# Substitutions in a minibinder against a flavin reductase-like protein

The target is a flavin reductase-like domain-containing protein from Alphaproteobacteria.

Target sequence: MLQKQEYDVLHDTVSTFDERQVADALKTAMRQLASGVAVISTDQGGAWHGMTATSVISLSMDPPSVLVCINRTATIHGPLMEAGAFCINFLSGTQEEVCTVFSSKSRRGERFADGLWKVGPSHLPYHPLAVANIFCAVDQVHEYGTHSVVLSRVRHVTEGMSEKRSPMIYLDGRFIQP

Starting binder sequence: DDDDEEDIEIIIKVMVLLAQLQETKDPEERKRIKKELKELKKELEEFDEDGDEYFAAIQLMVRIDAALN

Modelled complex:
Amino acid sequence: MLQKQEYDVLHDTVSTFDERQVADALKTAMRQLASGVAVISTDQGGAWHGMTATSVISLSMDPPSVLVCINRTATIHGPLMEAGAFCINFLSGTQEEVCTVFSSKSRRGERFADGLWKVGPSHLPYHPLAVANIFCAVDQVHEYGTHSVVLSRVRHVTEGMSEKRSPMIYLDGRFIQP
Amino acid sequence: DDDDEEDIEIIIKVMVLLAQLQETKDPEERKRIKKELKELKKELEEFDEDGDEYFAAIQLMVRIDAALN
């Protein structure tokens, strides 16, 4: 039973009002996930979109904010910009299939089909088995070459880093479970 | 301020290069990107540890090392 995800949803709604608590949670998560692999997920008009990402960093803790880099040709780009919100789901080492599906264009139809994706704050899809979920609101978007660099305010970070969920690590083109 | 803007531009450039490296299979392009990341890592090492962008620099240096390993 995933008792934590039901409890965490209630804590998520309380925590979005305390920016210092959000900042502390973000800093803690990012210290552990510097080489982490994530799926970025969003909801635009009831349709869920996602992509794998490794180019995610926290920028500031005042206000708590992150930068993500999104190729302008990625199918999530338009929907994410129109939604103005997204979730960063840092994967566990046991989520290899999730990573593979979201990395493959030919498997796009399978991305949210594992039955485990839930609706979180701001109606954003999130994966409750991720080692951390960071819920973001788009603040600024800057074009830089082939990519948009998206500065976002962090509204909530899940507390859900159990001692038994090791992060998935990206190393030299490989995904490694530490 | 002016130092912060320069630091943010370095951060953005590194982020884009890391994304491009993950996306391309071309060996020559990968070689060029890796060389550029090595040079930018030296600039990240110059960030003021008391500055607001220091934690971002640390995160990026870890990611550069992982990409170059």

All structures and effects on binding described here came from computational prediction, and none was measured.

## Round 1: E53W + L60Y

E53W + L60Y was expected to reduce affinity sharply relative to the starting design, the first reference. The binder's Glu53, in a loop, had only grazed target Leu59, while Leu60 in helix 3 had packed against target Ile57. The variant could not be placed reliably on the target. One or both aromatic rings may have been too bulky.

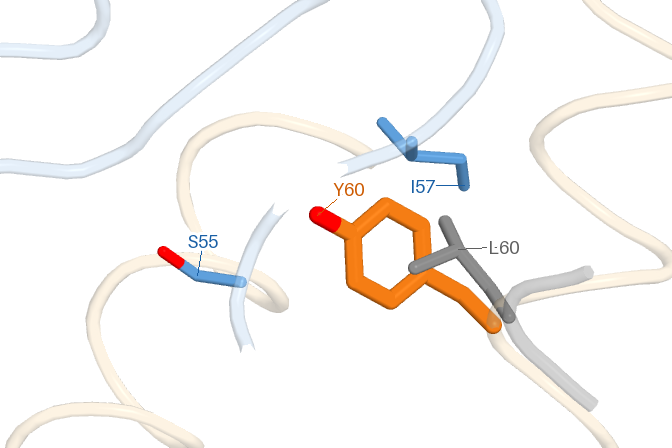
L60Y near target Ser55 and Ile57, with the old side chain gray, the new one orange and target residues blue, as in all close-ups. Here and below, any dashes link polar atoms that lie close in one sampled model; the text counts only contacts that most of the models share.

## Round 2: E23S + Q59K

A large loss of affinity was predicted for E23S + Q59K. Glu23 in binder helix 1 had hydrogen-bonded to target Asn71 and His147. Gln59 in helix 3 had rested on target Ile57 and hydrogen-bonded to Ser58, including its backbone. No dependable complex emerged, plausibly because serine has less reach than glutamate and lysine cannot both donate and accept hydrogen bonds as glutamine does.

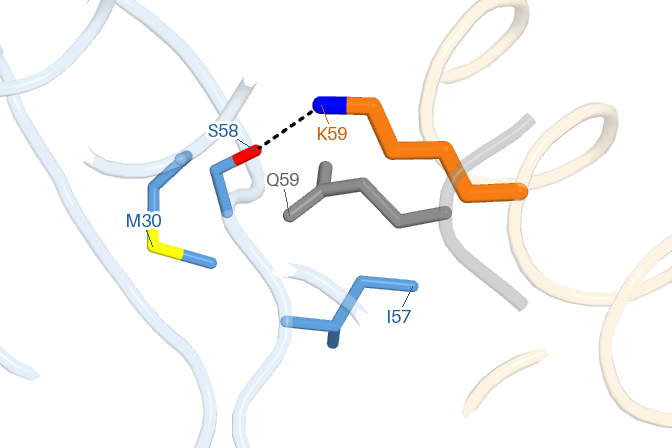
Q59K beside target Met30, Ile57 and Ser58.

## Round 3: K13I + M15A + V16Y

Together, K13I + M15A + V16Y were expected to weaken binding greatly. All three positions lay in helix 1, where Lys13 and Val16 had leaned on target Tyr144 and Met15 had packed against target Ile57, Leu67 and Val68. The variant's position on the target was uncertain. Alanine would give up most of methionine's hydrophobic surface, and tyrosine might crowd the target, but neither effect was isolated.

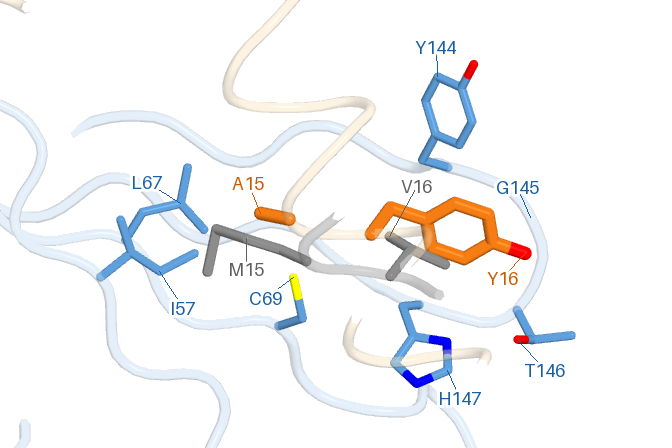
V16Y and M15A with target Ile57, Leu67, Cys69 and the stretch from Tyr144 to His147.

## Round 4: A19P + Q22N + L60Y

Predicted affinity fell steeply with A19P + Q22N + L60Y. The binder's Ala19 had sat against target Cys69 and His147, and its Gln22 had hydrogen-bonded to target Thr54 and touched Tyr170. No clear binding mode remained. Proline could have distorted helix 1, asparagine could have fallen short of Thr54, and Tyr60 may again have fitted poorly beside target Ile57.

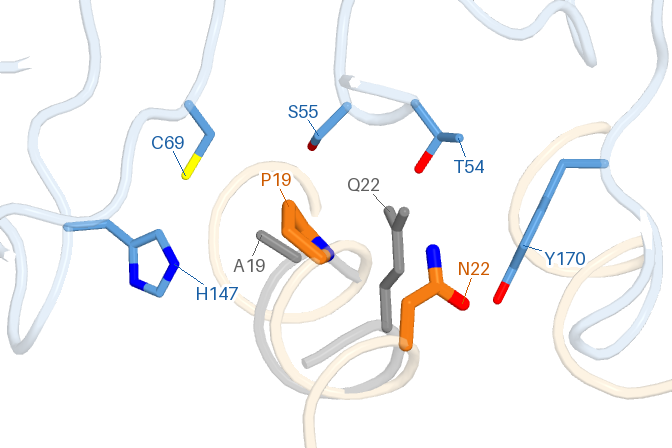
A19P and Q22N, overlaid on the reference pose, near target Thr54, Ser55, Cys69, His147 and Tyr170.

## Round 5: A56Q + A66E

The pair A56Q + A66E was expected to reduce affinity substantially. In binder helix 3, Ala56 had packed on target Leu59, and Ala66 had formed a backbone-to-backbone hydrogen bond with target Asp172. The variant lacked a trustworthy pose. Glutamine may have been too large beside the leucine, or glutamate may have been repelled by the aspartate.

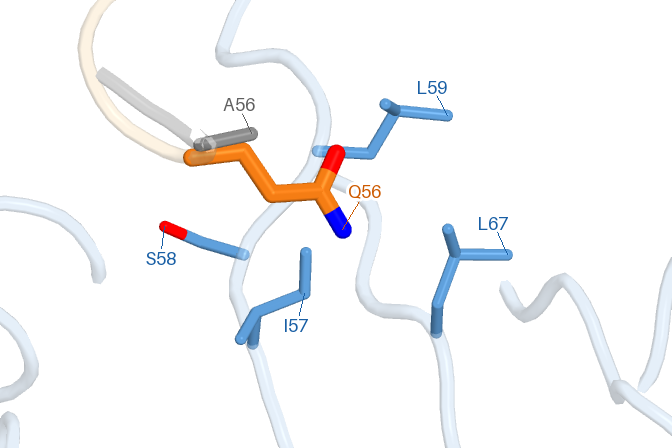
A56Q, overlaid on the reference pose, near target Ile57, Ser58, Leu59 and Leu67.

## Round 6: I8L + N69S

I8L + N69S was expected to enhance affinity and became the reference. Ile8 in helix 1 had made no lasting contact, whereas Leu8 packed against target Leu59. At the binder's C-terminus, Ser69 only brushed target Asp172, as Asn69 had. Binder Ala19 lost contact with target Cys69, and binder Phe55 with target Met61. Leucine's different branching offered the likelier explanation, since it added a hydrophobic contact, though it was not tested alone.

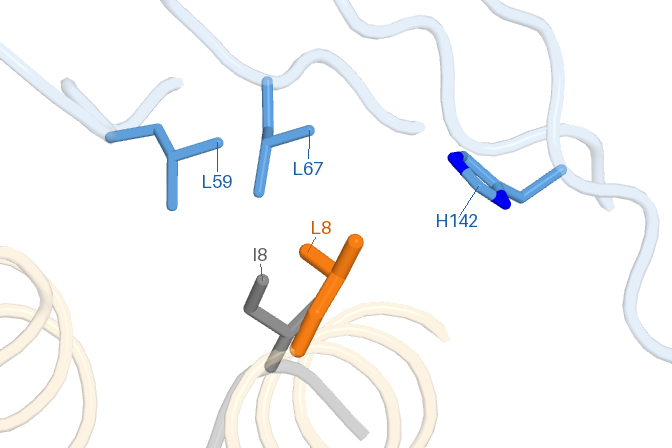
I8L near target Leu59, Leu67 and His142.

## Round 7: I11V + R63K

With I11V + R63K, affinity was predicted to rise, and both substitutions were carried forward. Val11 in helix 1, like the isoleucine before it, stayed at the margin of target Ile57 and Leu67. In the reference, binder Arg63 had hydrogen-bonded only to the backbone of target Thr54. Lys63 kept that bond, added one to the backbone of Ala34 and packed on Ile57.

Lysine's compact amino group may have fitted better among these backbone carbonyls. Helix 1 also gained contacts, with Met15 and Ala19 meeting target Cys69 and Glu23 packing on target Asn71.

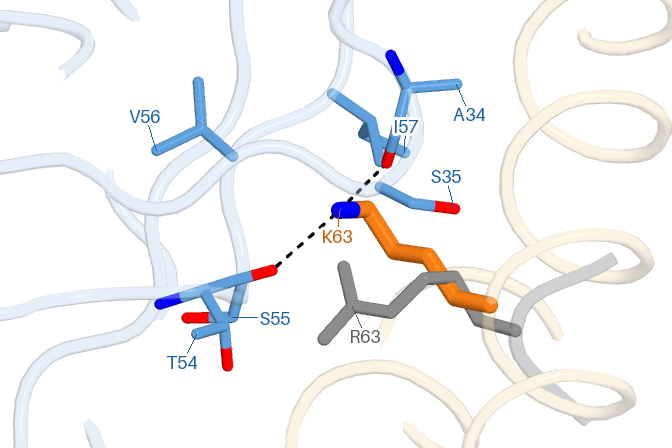
R63K with target Ala34, Ser35 and the stretch from Thr54 to Ile57.

## Round 8: Q22V + E23T + Q59H

Q22V + E23T + Q59H was expected to cause a major drop in affinity. The binder's Gln22, Glu23 and Gln59 had hydrogen-bonded to target Thr54, to Asn71 and His147, and to the Ser58 backbone, respectively. No convincing complex was predicted. Valine's side chain cannot hydrogen-bond, threonine is short and histidine is rigid, so all three polar anchors were probably at risk.

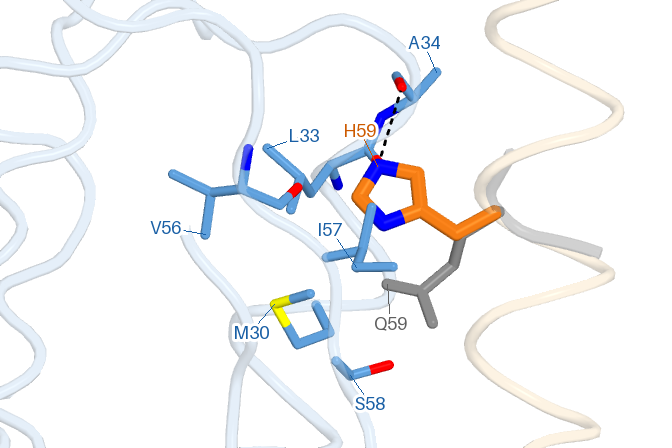
Q59H among target Met30, Leu33, Ala34, Val56, Ile57 and Ser58.

## Round 9: M15I + A56Y + K63I

Much weaker binding was predicted for M15I + A56Y + K63I. The binder's Met15 had nestled among target Ile57, Leu67, Val68, Cys69 and Val149, and its Ala56 had lain just off target Leu59. The variant had no well-defined placement. Isoleucine lacks both the flexible reach of Met15 and the amino group with which Lys63 bound the target backbone, while Tyr56 may have needed too much room.

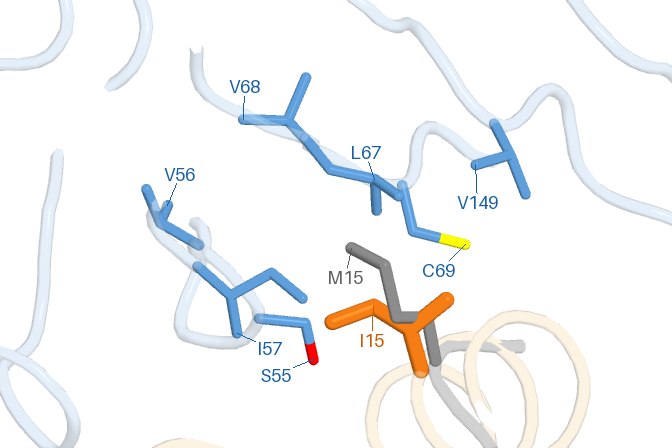
M15I surrounded by target Ser55, Val56, Ile57, Leu67, Val68, Cys69 and Val149.

## Round 10: K13I + V62S

K13I + V62S, too, was expected to reduce affinity markedly. Binder Lys13 had packed on target Tyr144, while Val62 in helix 3 had only skimmed target Ala34 and Ser35. These modest contacts did not readily explain why the variant lost any reliable pose.

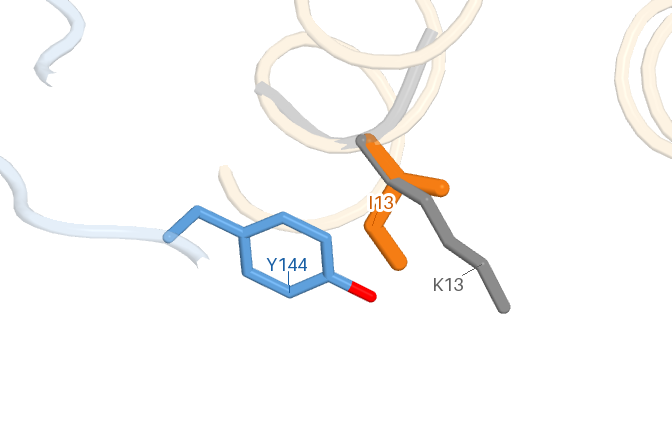
K13I, overlaid on the reference pose, beside target Tyr144.

## Round 11: V16A + E53Y + L60A

The combination V16A + E53Y + L60A was expected to enhance affinity greatly, and it became the reference. Binder Val16 had touched target Cys69, Tyr144 and His147, but Ala16 kept only Tyr144. Ala60 largely withdrew from target Ile57, where Leu60 had packed. In the binder's loop, Tyr53 lay against target Leu59, with which Glu53 had no stable contact.

Binder Leu8 and Ala56 also gained packing on Leu59. Met15 traded target Val68 and Cys69 for Ser55, and Ile12 left target Tyr144. The smaller side chains may have let the helices reseat while tyrosine covered a hydrophobic patch, but no single substitution could be credited. Tyrosine's fit also suggested that an aromatic ring at position 53 had not in itself been the problem in round 1.

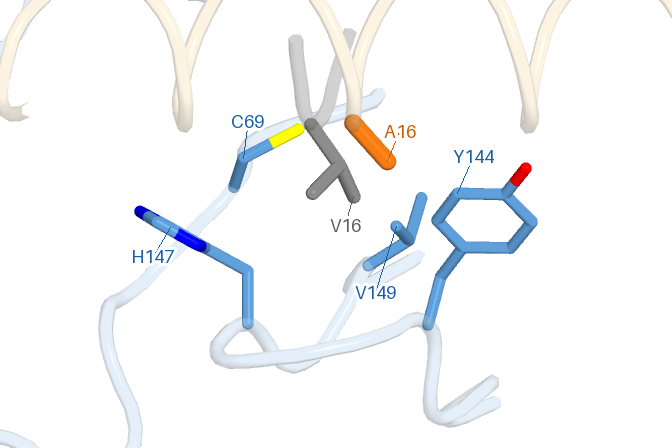
V16A near target Cys69, Tyr144, His147 and Val149.

## Round 12: V11F + A16S + Q59E

For V11F + A16S + Q59E, the expectation was a large reduction in affinity. Yet binder Phe11 packed on target Leu59, which Val11 had hardly reached, and Ser16 and Glu36 gained hydrogen bonds to target Tyr144. Binder Glu59 kept the hydrogen bonds to target Ser58 while exchanging contact with Ala34 for Met30. The contacts did not explain the loss, although partly burying a charge at position 59 may have been costly.

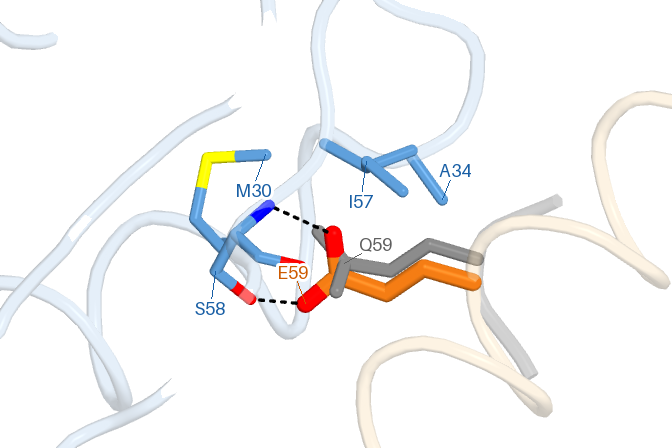
Q59E among target Met30, Ala34, Ile57 and Ser58.

## Round 13: K13F + L18N + Q59Y

K13F + L18N + Q59Y was predicted to lower affinity considerably. Binder Phe13 made little of the contact that Lys13 had with target Tyr144, and Asn18, like Leu18, scarcely met target Ser55. Binder Tyr59 still packed on target Ile57 and Ser58 but lost glutamine's hydrogen bonds, a plausible contributor. Elsewhere, binder Ile12 regained target Tyr144, and Gln22 stopped packing on target Tyr170.

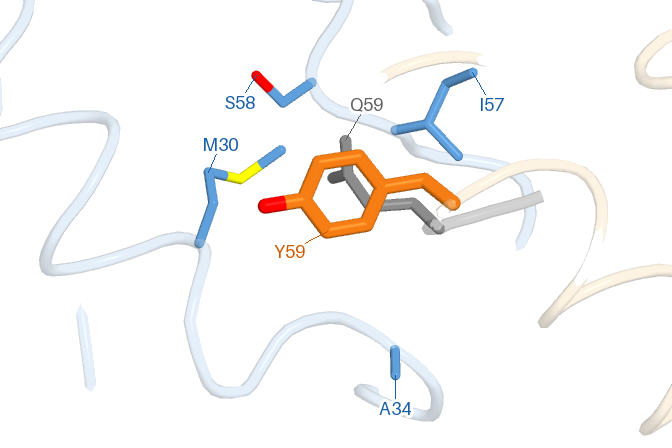
Q59Y among target Met30, Ala34, Ile57 and Ser58.

## Round 14: L8F + A16G

Affinity was expected to decline with L8F + A16G. Binder Phe8 kept leucine's contacts with target Leu59 and Leu151 and added His142, but binder Ile12 lost its own contact with that histidine. Gly16 gave up most of alanine's packing on target Tyr144. The ring may simply have displaced a neighbor, while glycine may have loosened helix 1.

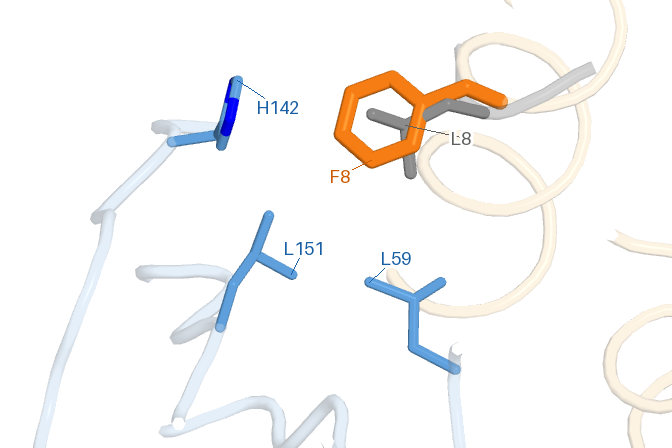
L8F near target Leu59, His142 and Leu151.

## Round 15: K13L + F55G

K13L + F55G was expected to reduce affinity. Binder Leu13 packed on target Tyr144 as lysine had. In helix 3, however, Gly55 retained none of phenylalanine's packing against Lys27, Met30 and Arg31 in a target helix, which was the likelier cause. Binder Gln20 picked up a contact with target Tyr144, while Gln22 lost its packing on target Tyr170.

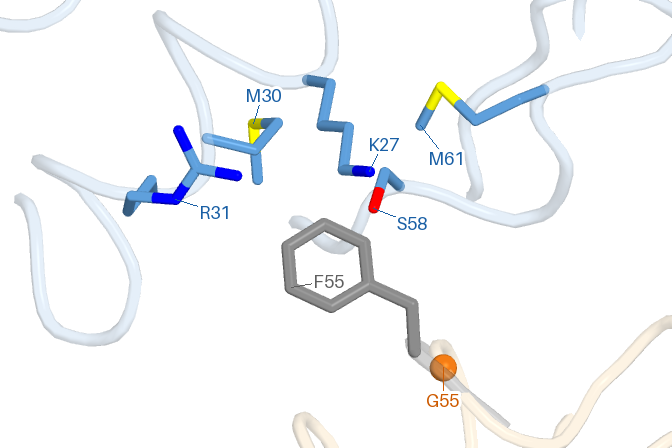
F55G near target Lys27, Met30, Arg31, Ser58 and Met61.

## The final design

The best design was that of round 11, carrying I8L + I11V + V16A + E53Y + L60A + R63K + N69S. Its interface was modelled with confidence, and it was expected to bind far more tightly than the starting design.

Final binder sequence: DDDDEEDLEIVIKVMALLAQLQETKDPEERKRIKKELKELKKELEEFDEDGDYYFAAIQAMVKIDAALS

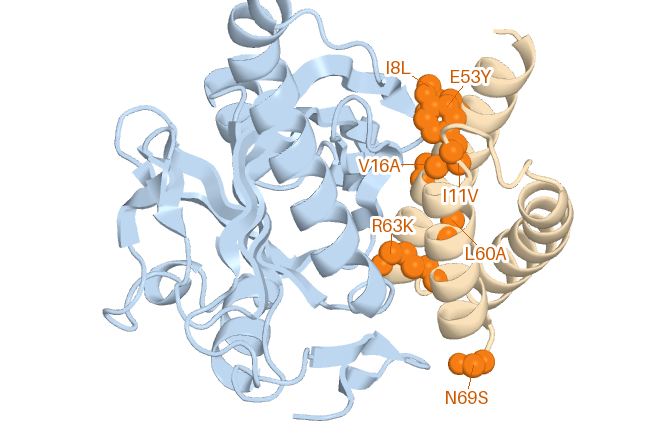
The final complex, with the target pale blue, the binder pale orange and side chains that differ from the start as orange spheres.

## What this target wants from a binder

The predictions favored hydrophobic coverage of the target's strands by binder Leu8, Ile12, Met15 and Tyr53, with Phe55 against the target helix. They favored small residues where the binder came close, with alanine at positions 16, 19, 56 and 60, and Lys13 beside target Tyr144.

The preferred polar anchors were long side chains: binder Gln22 to target Tyr170, Glu23 to Asn71 and His147, Gln59 to Ser58, and Lys63 to the backbone of Ala34, Thr54 and Val56. Every variant that replaced Gln59 was predicted to bind much more weakly.

The predictions argued against shortening these anchors, replacing Met15, adding bulk at positions 16, 56 or 60, and putting proline or glycine into the contacting helices. Because substitutions always came in groups, each of these preferences remained an inference.